Substitutions in a minibinder against a Thiomicrorhabdus DUF2726 protein

The target is a DUF2726 domain-containing protein from Thiomicrorhabdus, or possibly one domain of it.

Target sequence: MRLSTSYKAKKQLLSGSESQLYQQLKEIGGTDMHVMPKQSLDHLIEPNINQWERNSGWESLQAQIREHVIDFVICDKEWNIICAIAYIDSNKNERVDPVVINSLDSASVPLITLYSHKDYTSDELADFIAHEVQRVL

Starting binder, the first baseline: FEEEEKELLRALFELYIKLRVVNGMSAVEAFRALAPLLSFAFALLRFRERRKRKKKKKKKKKKK

Structure prediction before any mutation:
């Protein structure tokens, strides 16, 4: 190997716009909810099969989603997952990966997609969350 | 979500709309008012599910 691998710390976990969104989400949930930035999708869902029966493929399925990062996850005080939030950088012409959309939909986890070029009020965000939770029922 | 969960969540959403429309609350105010009830509902439903699983296991052992 040409040289030993070393690492350096990133300066910030969240960009300025992500930090602003974080603060809005905290305002919405107050002390009753947790806002968890940058969570791997495999923290939220797992394959709906028996992991321990013969070569089920559970670990392979979980590995497929491990690399996907959800920008924010909202949990209640008991850590029940309420919804997932994708925050798309409009300047990079990114879209939510179909794997994320399809897997969360199959698990009935609400997914709200937000875009960096838009300005959202806290009221709009609260309304989006309430309606998306209702819609997946 | 099980049917009992769905019914509870529907009732909470109806209350959310009432708070917004009838009481004139902002979306943030209404959401924050209902957040503790959502947590409580999930906690109750989880306790019910754990009790159901234990009863099913006990019944299966009895039949064997």
């Amino acid at each position: 190997m040409r040289l030993s691998t070393s690492y350096k710390a990133k300066k910030q976990l969240l960009s300025g716009s992500e930090s602003q969104l974080y603060q809005q989400l905290k305002e919405i949930g107050g002390t009753d909810m947790h806002v968890m930035p940058k969570q791997s999708l495999d923290h939220l869902i797992e394959p709906n099969i028996n992991q321990w029966e013969r070569n089920s493929g559970w670990e392979s399925l979980q590995a497929q989603i491990r690399e996907h990062v959800i920008d924010f996850v909202i949990c209640d005080k008991e850590w029940n997952i309420i919804c997932a939030i994708a925050y798309i950088d409009s300047n990079k012409n990114e879209r939510v990966d179909p794997v994320v959309i399809n897997s969360l939909d199959s698990a009935s986890v609400p997914l709200i997609t937000l875009y960096s070029h838009k300005d959202y009020t806290s009221d709009e965000l609260a309304d989006f969350i309430a309606h998306e939770v209702q819609r997946v029922l | 979500f099980e049917e009992e969960e769905k019914e509870l969540l529907r009732a909470l959403f109806e209350l959310y709309i009432k708070l917004r429309v009838v009481n004139g609350m902002s979306a943030v105010e209404a959401f924050r008012a209902l957040a503790p009830l959502l947590s409580f509902a999930f906690a109750l439903l989880r306790f019910r599910e754990r009790r159901k699983r234990k009863k099913k296991k006990k019944k299966k052992k009895k039949k064997k």

All structures and binding outcomes here are computer predictions, not measurements.

1. The first mutant combines L9->W, F31->M and S39->K. The binder's L9 rests on target L137, F31 sits among target I28, M33, A126 and I129, and S39 hydrogen-bonds to target D76. Engineered into the baseline, these substitutions greatly loosen predicted binding, and are dropped. The mutant has no reliable pose, so its contacts cannot be read. Losing the aromatic ring from a hydrophobic patch could be costly, but so could either of the bulkier replacements.

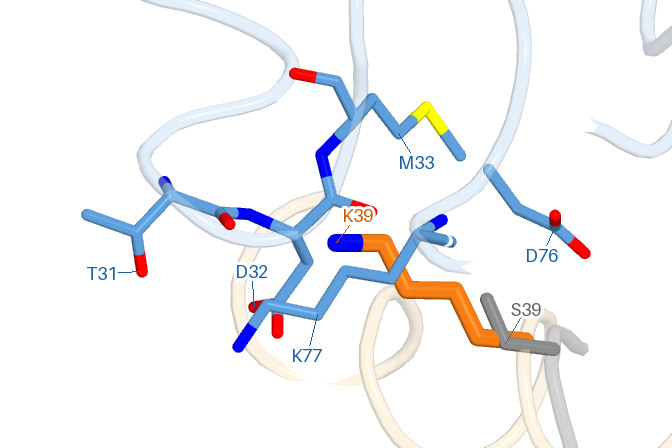
S39->K near target D32, M33 and D76, with the old side chain gray, the new one orange and target residues blue. Throughout, dashed lines are the polar contacts of just the one model drawn; the description keeps to bonds found in a majority of the models.

2. F13->M changes a residue in the binder's first helix that lies against target A130, H131 and Q134. For this mutant, predicted binding gets much worse, and F13 stays. No dependable pose emerges. Methionine is hydrophobic but flexible, and the starting arrangement may rely on a broad, rigid ring against this target helix.

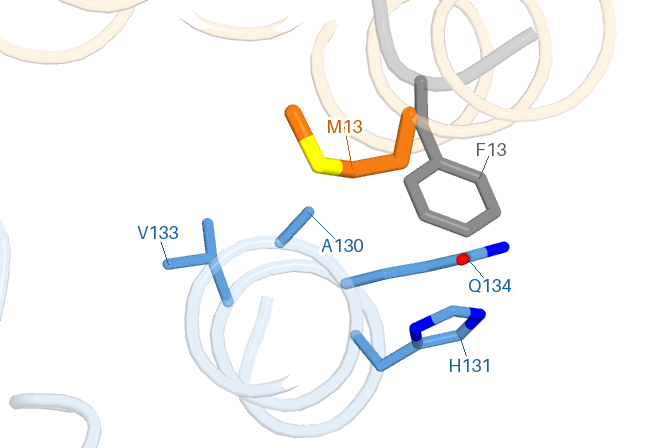
F13->M beside target A130, H131 and Q134.

3. A35->L enlarges a residue in the binder's second helix that touches target D32 and M33. Once it is in place, the binder is predicted to bind more tightly, and this mutant becomes the baseline. L35 keeps both contacts and reaches target G29. Binder R32 gains a hydrogen bond to the backbone of target I28, while binder S39 packs less against target D76. Leucine probably fills space that alanine leaves empty beside the target's methionine.

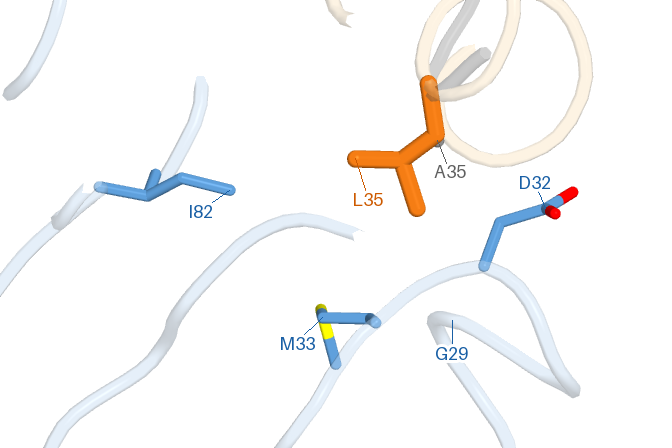
A35->L with target G29, D32, M33 and I82.

4. L9->K puts a charge in the first helix, where leucine leans on the target's terminal residue, L137. Built into the baseline, it tightens predicted binding and is carried forward. K9 still packs against L137 and now hydrogen-bonds to its backbone, so lysine seems to offer both a greasy stem and a useful polar tip. The pose also shifts. Binder A27, F31 and L34 gain contacts with target A126, A130 and Q134 respectively, while binder F13 largely withdraws from the target.

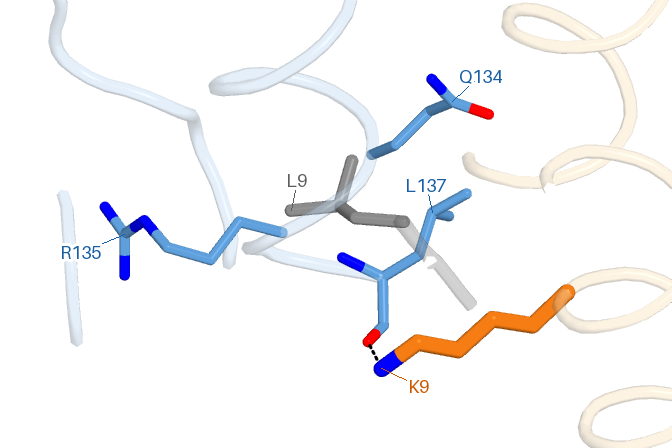
L9->K beside target Q134, R135 and L137.

5. F13->T replaces the ring, which now only grazes target Q134, with a small polar side chain. Here, predicted binding stays about where it was, and the baseline keeps F13. Threonine brushes Q134 just as lightly. The contrast with F13->M probably reflects the shifted pose, in which the ring has little left to do. A position's importance can change as the design around it changes.

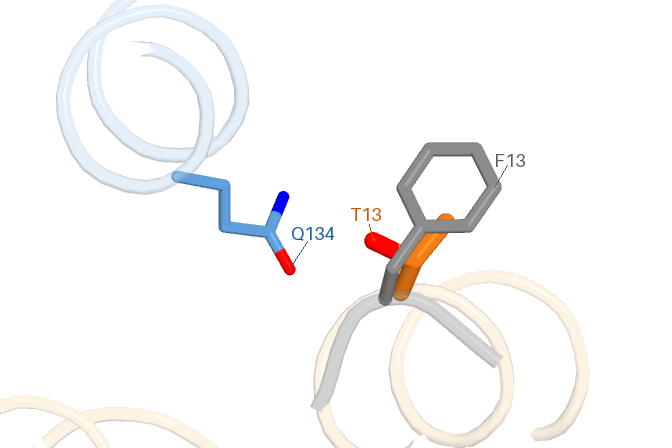
F13->T next to target Q134.

6. R20->K alters the first-helix residue that forms a salt bridge with target D127. With lysine installed, the binder is expected to bind about as before, so R20 is retained. K20 makes the same salt bridge. Elsewhere, binder F31 gains a contact with target M33, while binder A27 and L45 lose theirs with target A126 and S108. Either positive side chain appears able to serve this aspartate.

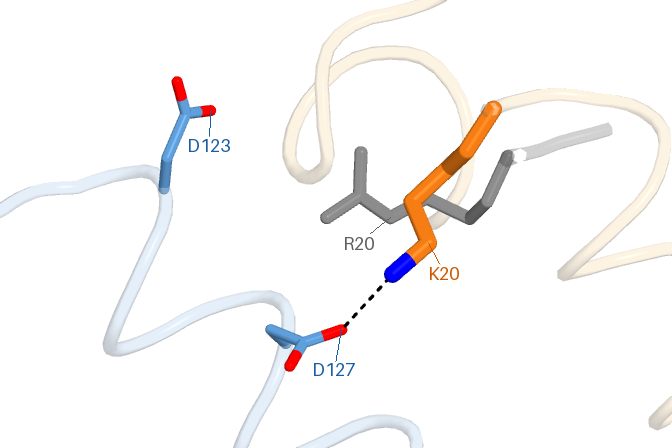
R20->K near target D123 and D127.

7. This mutant combines Y16->W, R20->L and R53->W. Binder Y16 hydrogen-bonds to target D127 and packs against A130, R20 pairs with the same aspartate, and R53, far along the second helix, touches target N48. Introduced together, the substitutions sharply loosen predicted binding and are discarded. The binder has no convincing placement. Removing both the hydroxyl and the positive charge that serve D127 is a plausible cause, though R53->W may contribute.

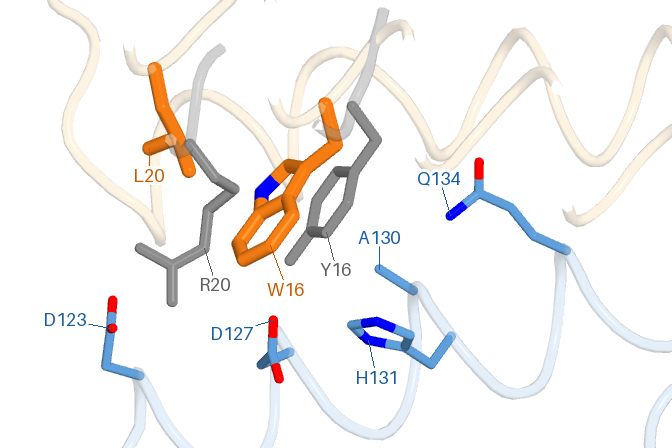
Y16->W and R20->L with target D123, D127, A130 and H131.

8. R46->Q shortens and neutralizes a second-helix residue that hydrogen-bonds to the backbone of target I81 and S108. In this case, modelled binding gets worse, and R46 stays. Q46 finds no lasting contact and binder F42 loses target V136, which outweighs, it seems, new contacts from binder L12 and F31. Glutamine can donate hydrogen bonds, but probably lacks the reach and the multiple donors needed to bridge two separate stretches of backbone.

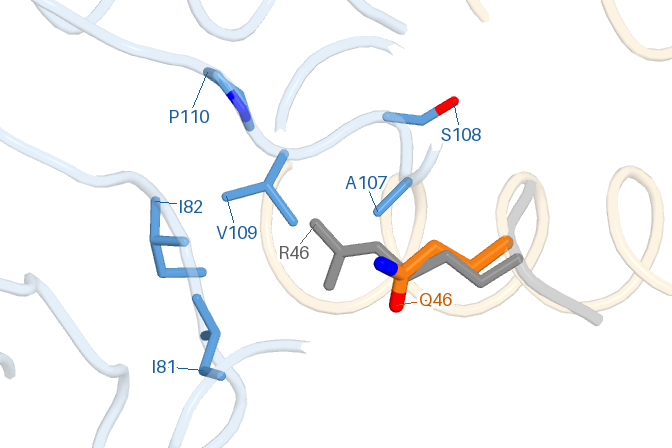
R46->Q near target I81, I82, S108 and P110.

9. R32->V replaces a second-helix arginine that hydrogen-bonds to the backbone of target E27 and I28 and packs against I28 and G29. Once valine is there, the binder is predicted to bind far more loosely, and the substitution is rejected. No trustworthy pose remains. These target residues lie at the end of a helix, where exposed carbonyls typically welcome a positive hydrogen-bond donor. Valine cannot supply one, and it also suits the binder's own helix less well.

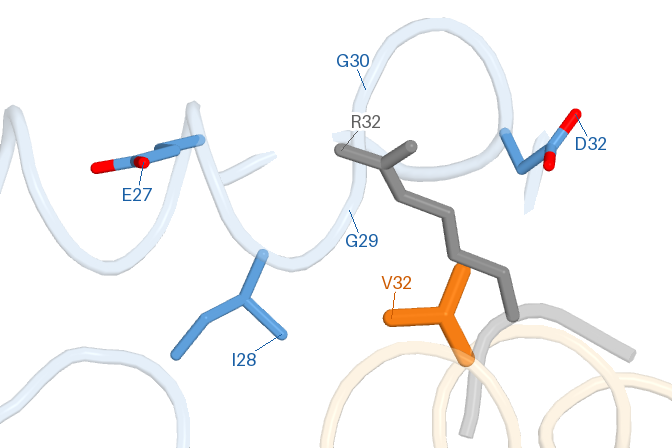
R32->V beside target E27, I28 and G29.

10. K9->A, F31->Y and A41->I come together. Binder K9 hydrogen-bonds to the backbone of target L137, A41 packs against that same residue, and F31 contacts target I28, I129 and A130. Engineered into the baseline, the trio greatly weakens predicted binding and is set aside. With no settled pose, the cause is uncertain. The mutant gives up a hydrogen bond, brings a hydroxyl into a hydrophobic patch and may crowd L137, and any of these could matter.

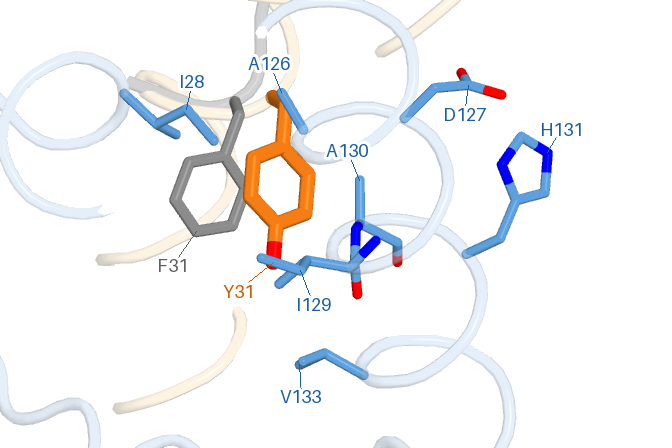
F31->Y among target I28, A126, I129 and A130.

11. A27->E is paired with R32->K. Binder A27 lies against target D123, A126 and D127, with a backbone hydrogen bond to D123, while R32 holds the backbone of target E27 and I28. For this pair, predicted binding gets much worse, and neither is kept. The pose is too uncertain to interpret. Glutamate would face two aspartates and probably be repelled, and lysine may not reproduce arginine's two hydrogen bonds. The effects cannot be separated.

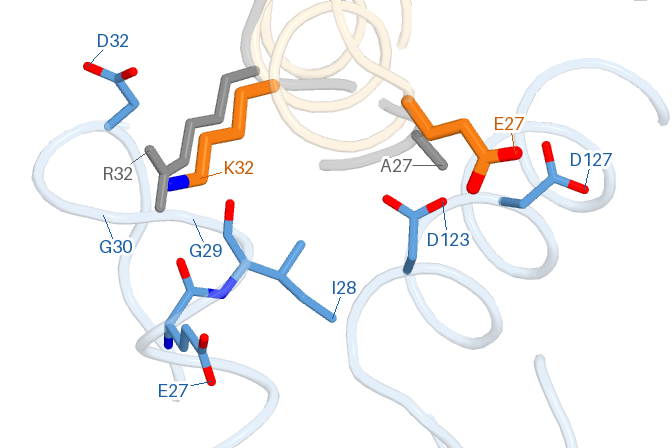
R32->K and A27->E with target E27, I28, D123 and D127.

12. L35->I and L38->H alter neighbouring turns of the second helix. Binder L35 currently touches target D32, M33 and I82, and L38 rests on target V133. With both in place, the binder is expected to bind far more loosely, so the baseline stands. I35 trades I82 for target D76, and H38 keeps V133 while adding target Q134, which binder L34 loses. These modest changes do not explain so large a drop, though a polar ring may sit poorly against valine.

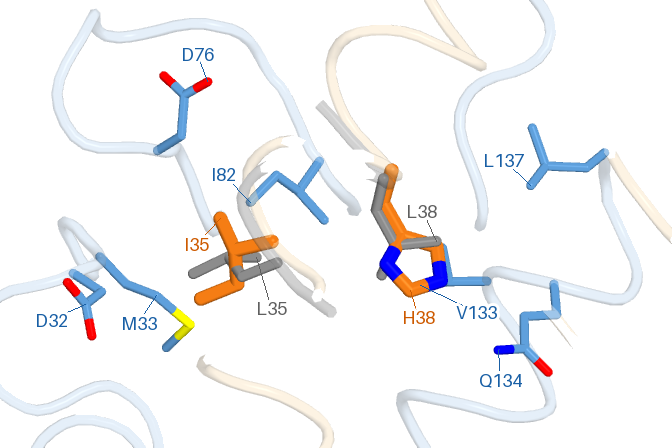
L35->I and L38->H near target M33, D76, I82 and V133.

13. This mutant carries A27->M, S39->N and F42->Q. Binder A27 sits close against target D123, A126 and D127, S39 hydrogen-bonds to target D76, and F42 covers target P110, V133, V136 and L137. Added to the baseline, the substitutions greatly loosen predicted binding and are abandoned. No credible pose results. A polar glutamine looks ill suited to that wholly hydrophobic patch, although the larger residues at 27 and 39 may also interfere.

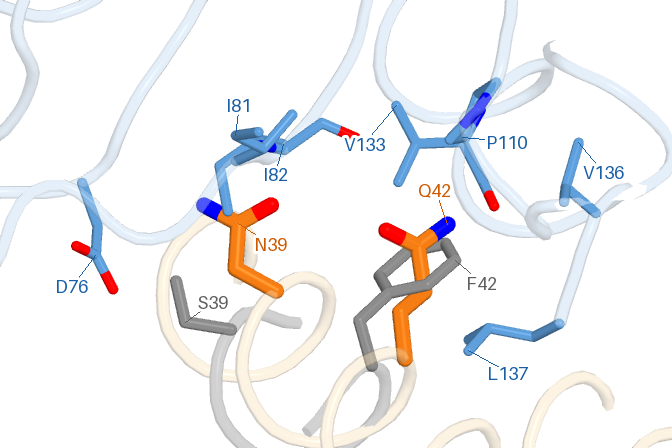
F42->Q and S39->N with target D76, P110, V133 and V136.

14. A41->L enlarges the binder's second-helix alanine that meets target L137. When it comes to this substitution, computed binding gets worse, and A41 remains. L41 still touches only L137. Binder L12 picks up target Q134, but binder L34 loses it and F42 loses target V136. Unlike position 35, this site seems to have little spare room, so extra bulk may nudge neighbouring residues off the target.

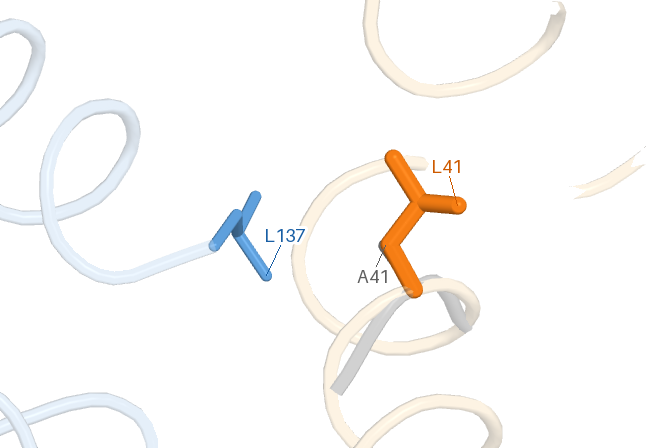
A41->L against target L137.

15. L38->I, F42->L and A43->N all fall in the second helix. Binder L38 touches target V133, F42 covers target P110, V133, V136 and L137, and A43 has no persistent contact. Once all three are made, the binder is predicted to bind more tightly, and this becomes the baseline. I38 keeps V133, L42 contacts target I82, P110 and L137, and N43 just reaches target N80. Binder F31 and L45 gain target M33 and V136, while A27 and L34 each lose a contact. Reshaping the surface while keeping 38 and 42 hydrophobic may improve the fit, but no one substitution can be credited.

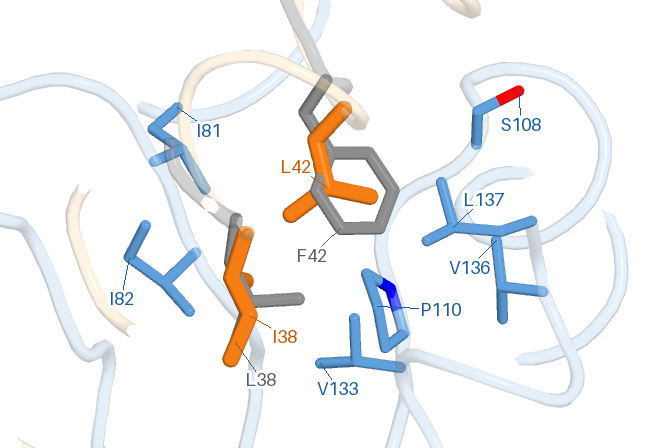
F42->L and L38->I among target I82, P110, V133 and L137.

16. E49->S trims a second-helix glutamate that only skims target N48 and S108. Engineered into the baseline, it roughly preserves predicted binding and is not carried forward. S49 remains in faint contact with S108. Binder F13, Y16 and A27 gain contacts while V28 and R32 lose some, with no clear net effect. Position 49 probably lies too near the rim of the interface for this change to matter.

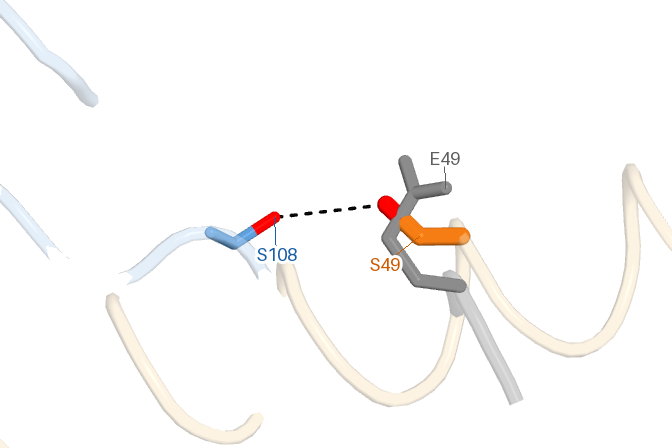
E49->S next to target S108.

17. E2->R is combined with F13->T in the first helix. Binder E2 makes no stable contact, and F13 now packs against target Q134. For these two, predicted binding gets better, and both enter the baseline. R2 also stays clear of the target and T13 only brushes Q134, but binder K9 gains a hydrogen bond to the backbone of Q134. The smaller residue may let K9 settle, or the charge reversal may suit the acidic target. F13->T alone made little difference in an earlier baseline, so the source of the gain is unresolved.

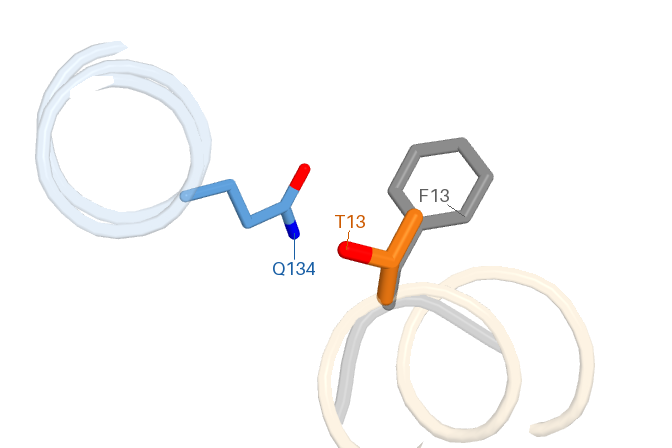
F13->T beside target Q134.

18. R32->W is combined with A41->V. Binder R32 hydrogen-bonds to the backbone of target E27 and I28, and A41 rests on target L137. With both substitutions present, the binder is predicted to bind far more loosely, and the baseline is unchanged. W32 keeps the bond to I28, loses the one to E27, and lies along target G29, G30 and D32. V41 still meets L137, but binder K9 loses its bond to target Q134. Both substitutions are suspect, since other replacements at each position hurt on their own.

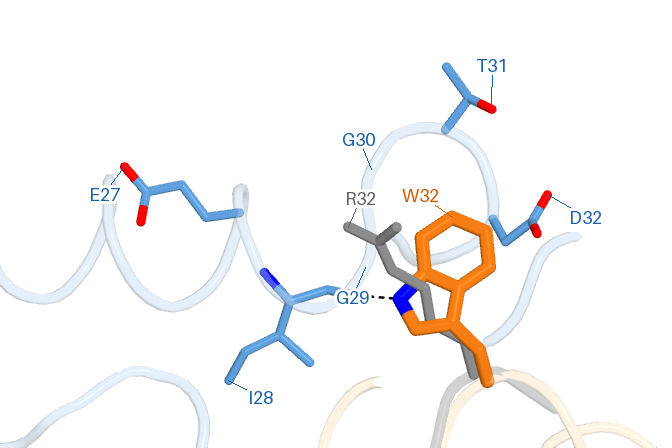
R32->W near target E27, I28, G29, G30 and D32.

The best design is mutant 17, which is predicted to bind far better than the starting binder and has a confidently modelled interface. It carries E2->R, L9->K, F13->T, A35->L, L38->I, F42->L and A43->N.

Final sequence: FREEEKELKRALTELYIKLRVVNGMSAVEAFRALLPLISFALNLLRFRERRKRKKKKKKKKKKK

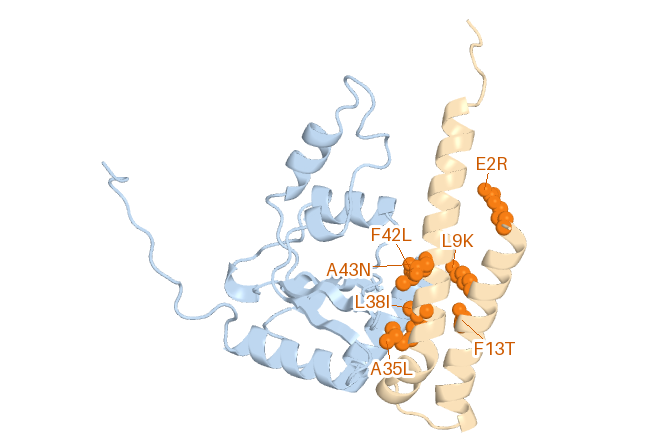
The final complex, with the target pale blue, the binder pale orange and side chains that differ from the start as orange spheres.

Against this target, the predictions favor a hydrophobic stripe along the binder's second helix. F31 meets target I28, M33 and I129, L35 fills the space by target M33 and I82, and I38, L42 and L45 cover the surface formed by target P110, V133, V136 and L137. Leucine is preferred to alanine at binder position 35, whereas alanine is preferred at 41. Binder A27 and V28 sit close enough to target D123 to form backbone hydrogen bonds, which suggests keeping them compact.

Around this stripe, the predictions favor long, positive side chains that reach the target's backbone: binder R32 to target E27 and I28, R46 to target I81 and S108, and K9 to target Q134 and L137. Target D127 pairs with binder Y16 and either arginine or lysine at 20, while binder S39 and N43 hydrogen-bond to target D76 and N80. Binder position 49 tolerates serine, and 13 accepts threonine once K9 is present.

The clearest things to avoid, by these predictions, are replacing binder R32 or R46 and adding bulk at 41. Polar residues at 31, 38 or 42, an acid at 27 and the loss of both partners of target D127 also look unfavorable, though that evidence comes only from mutants with several substitutions.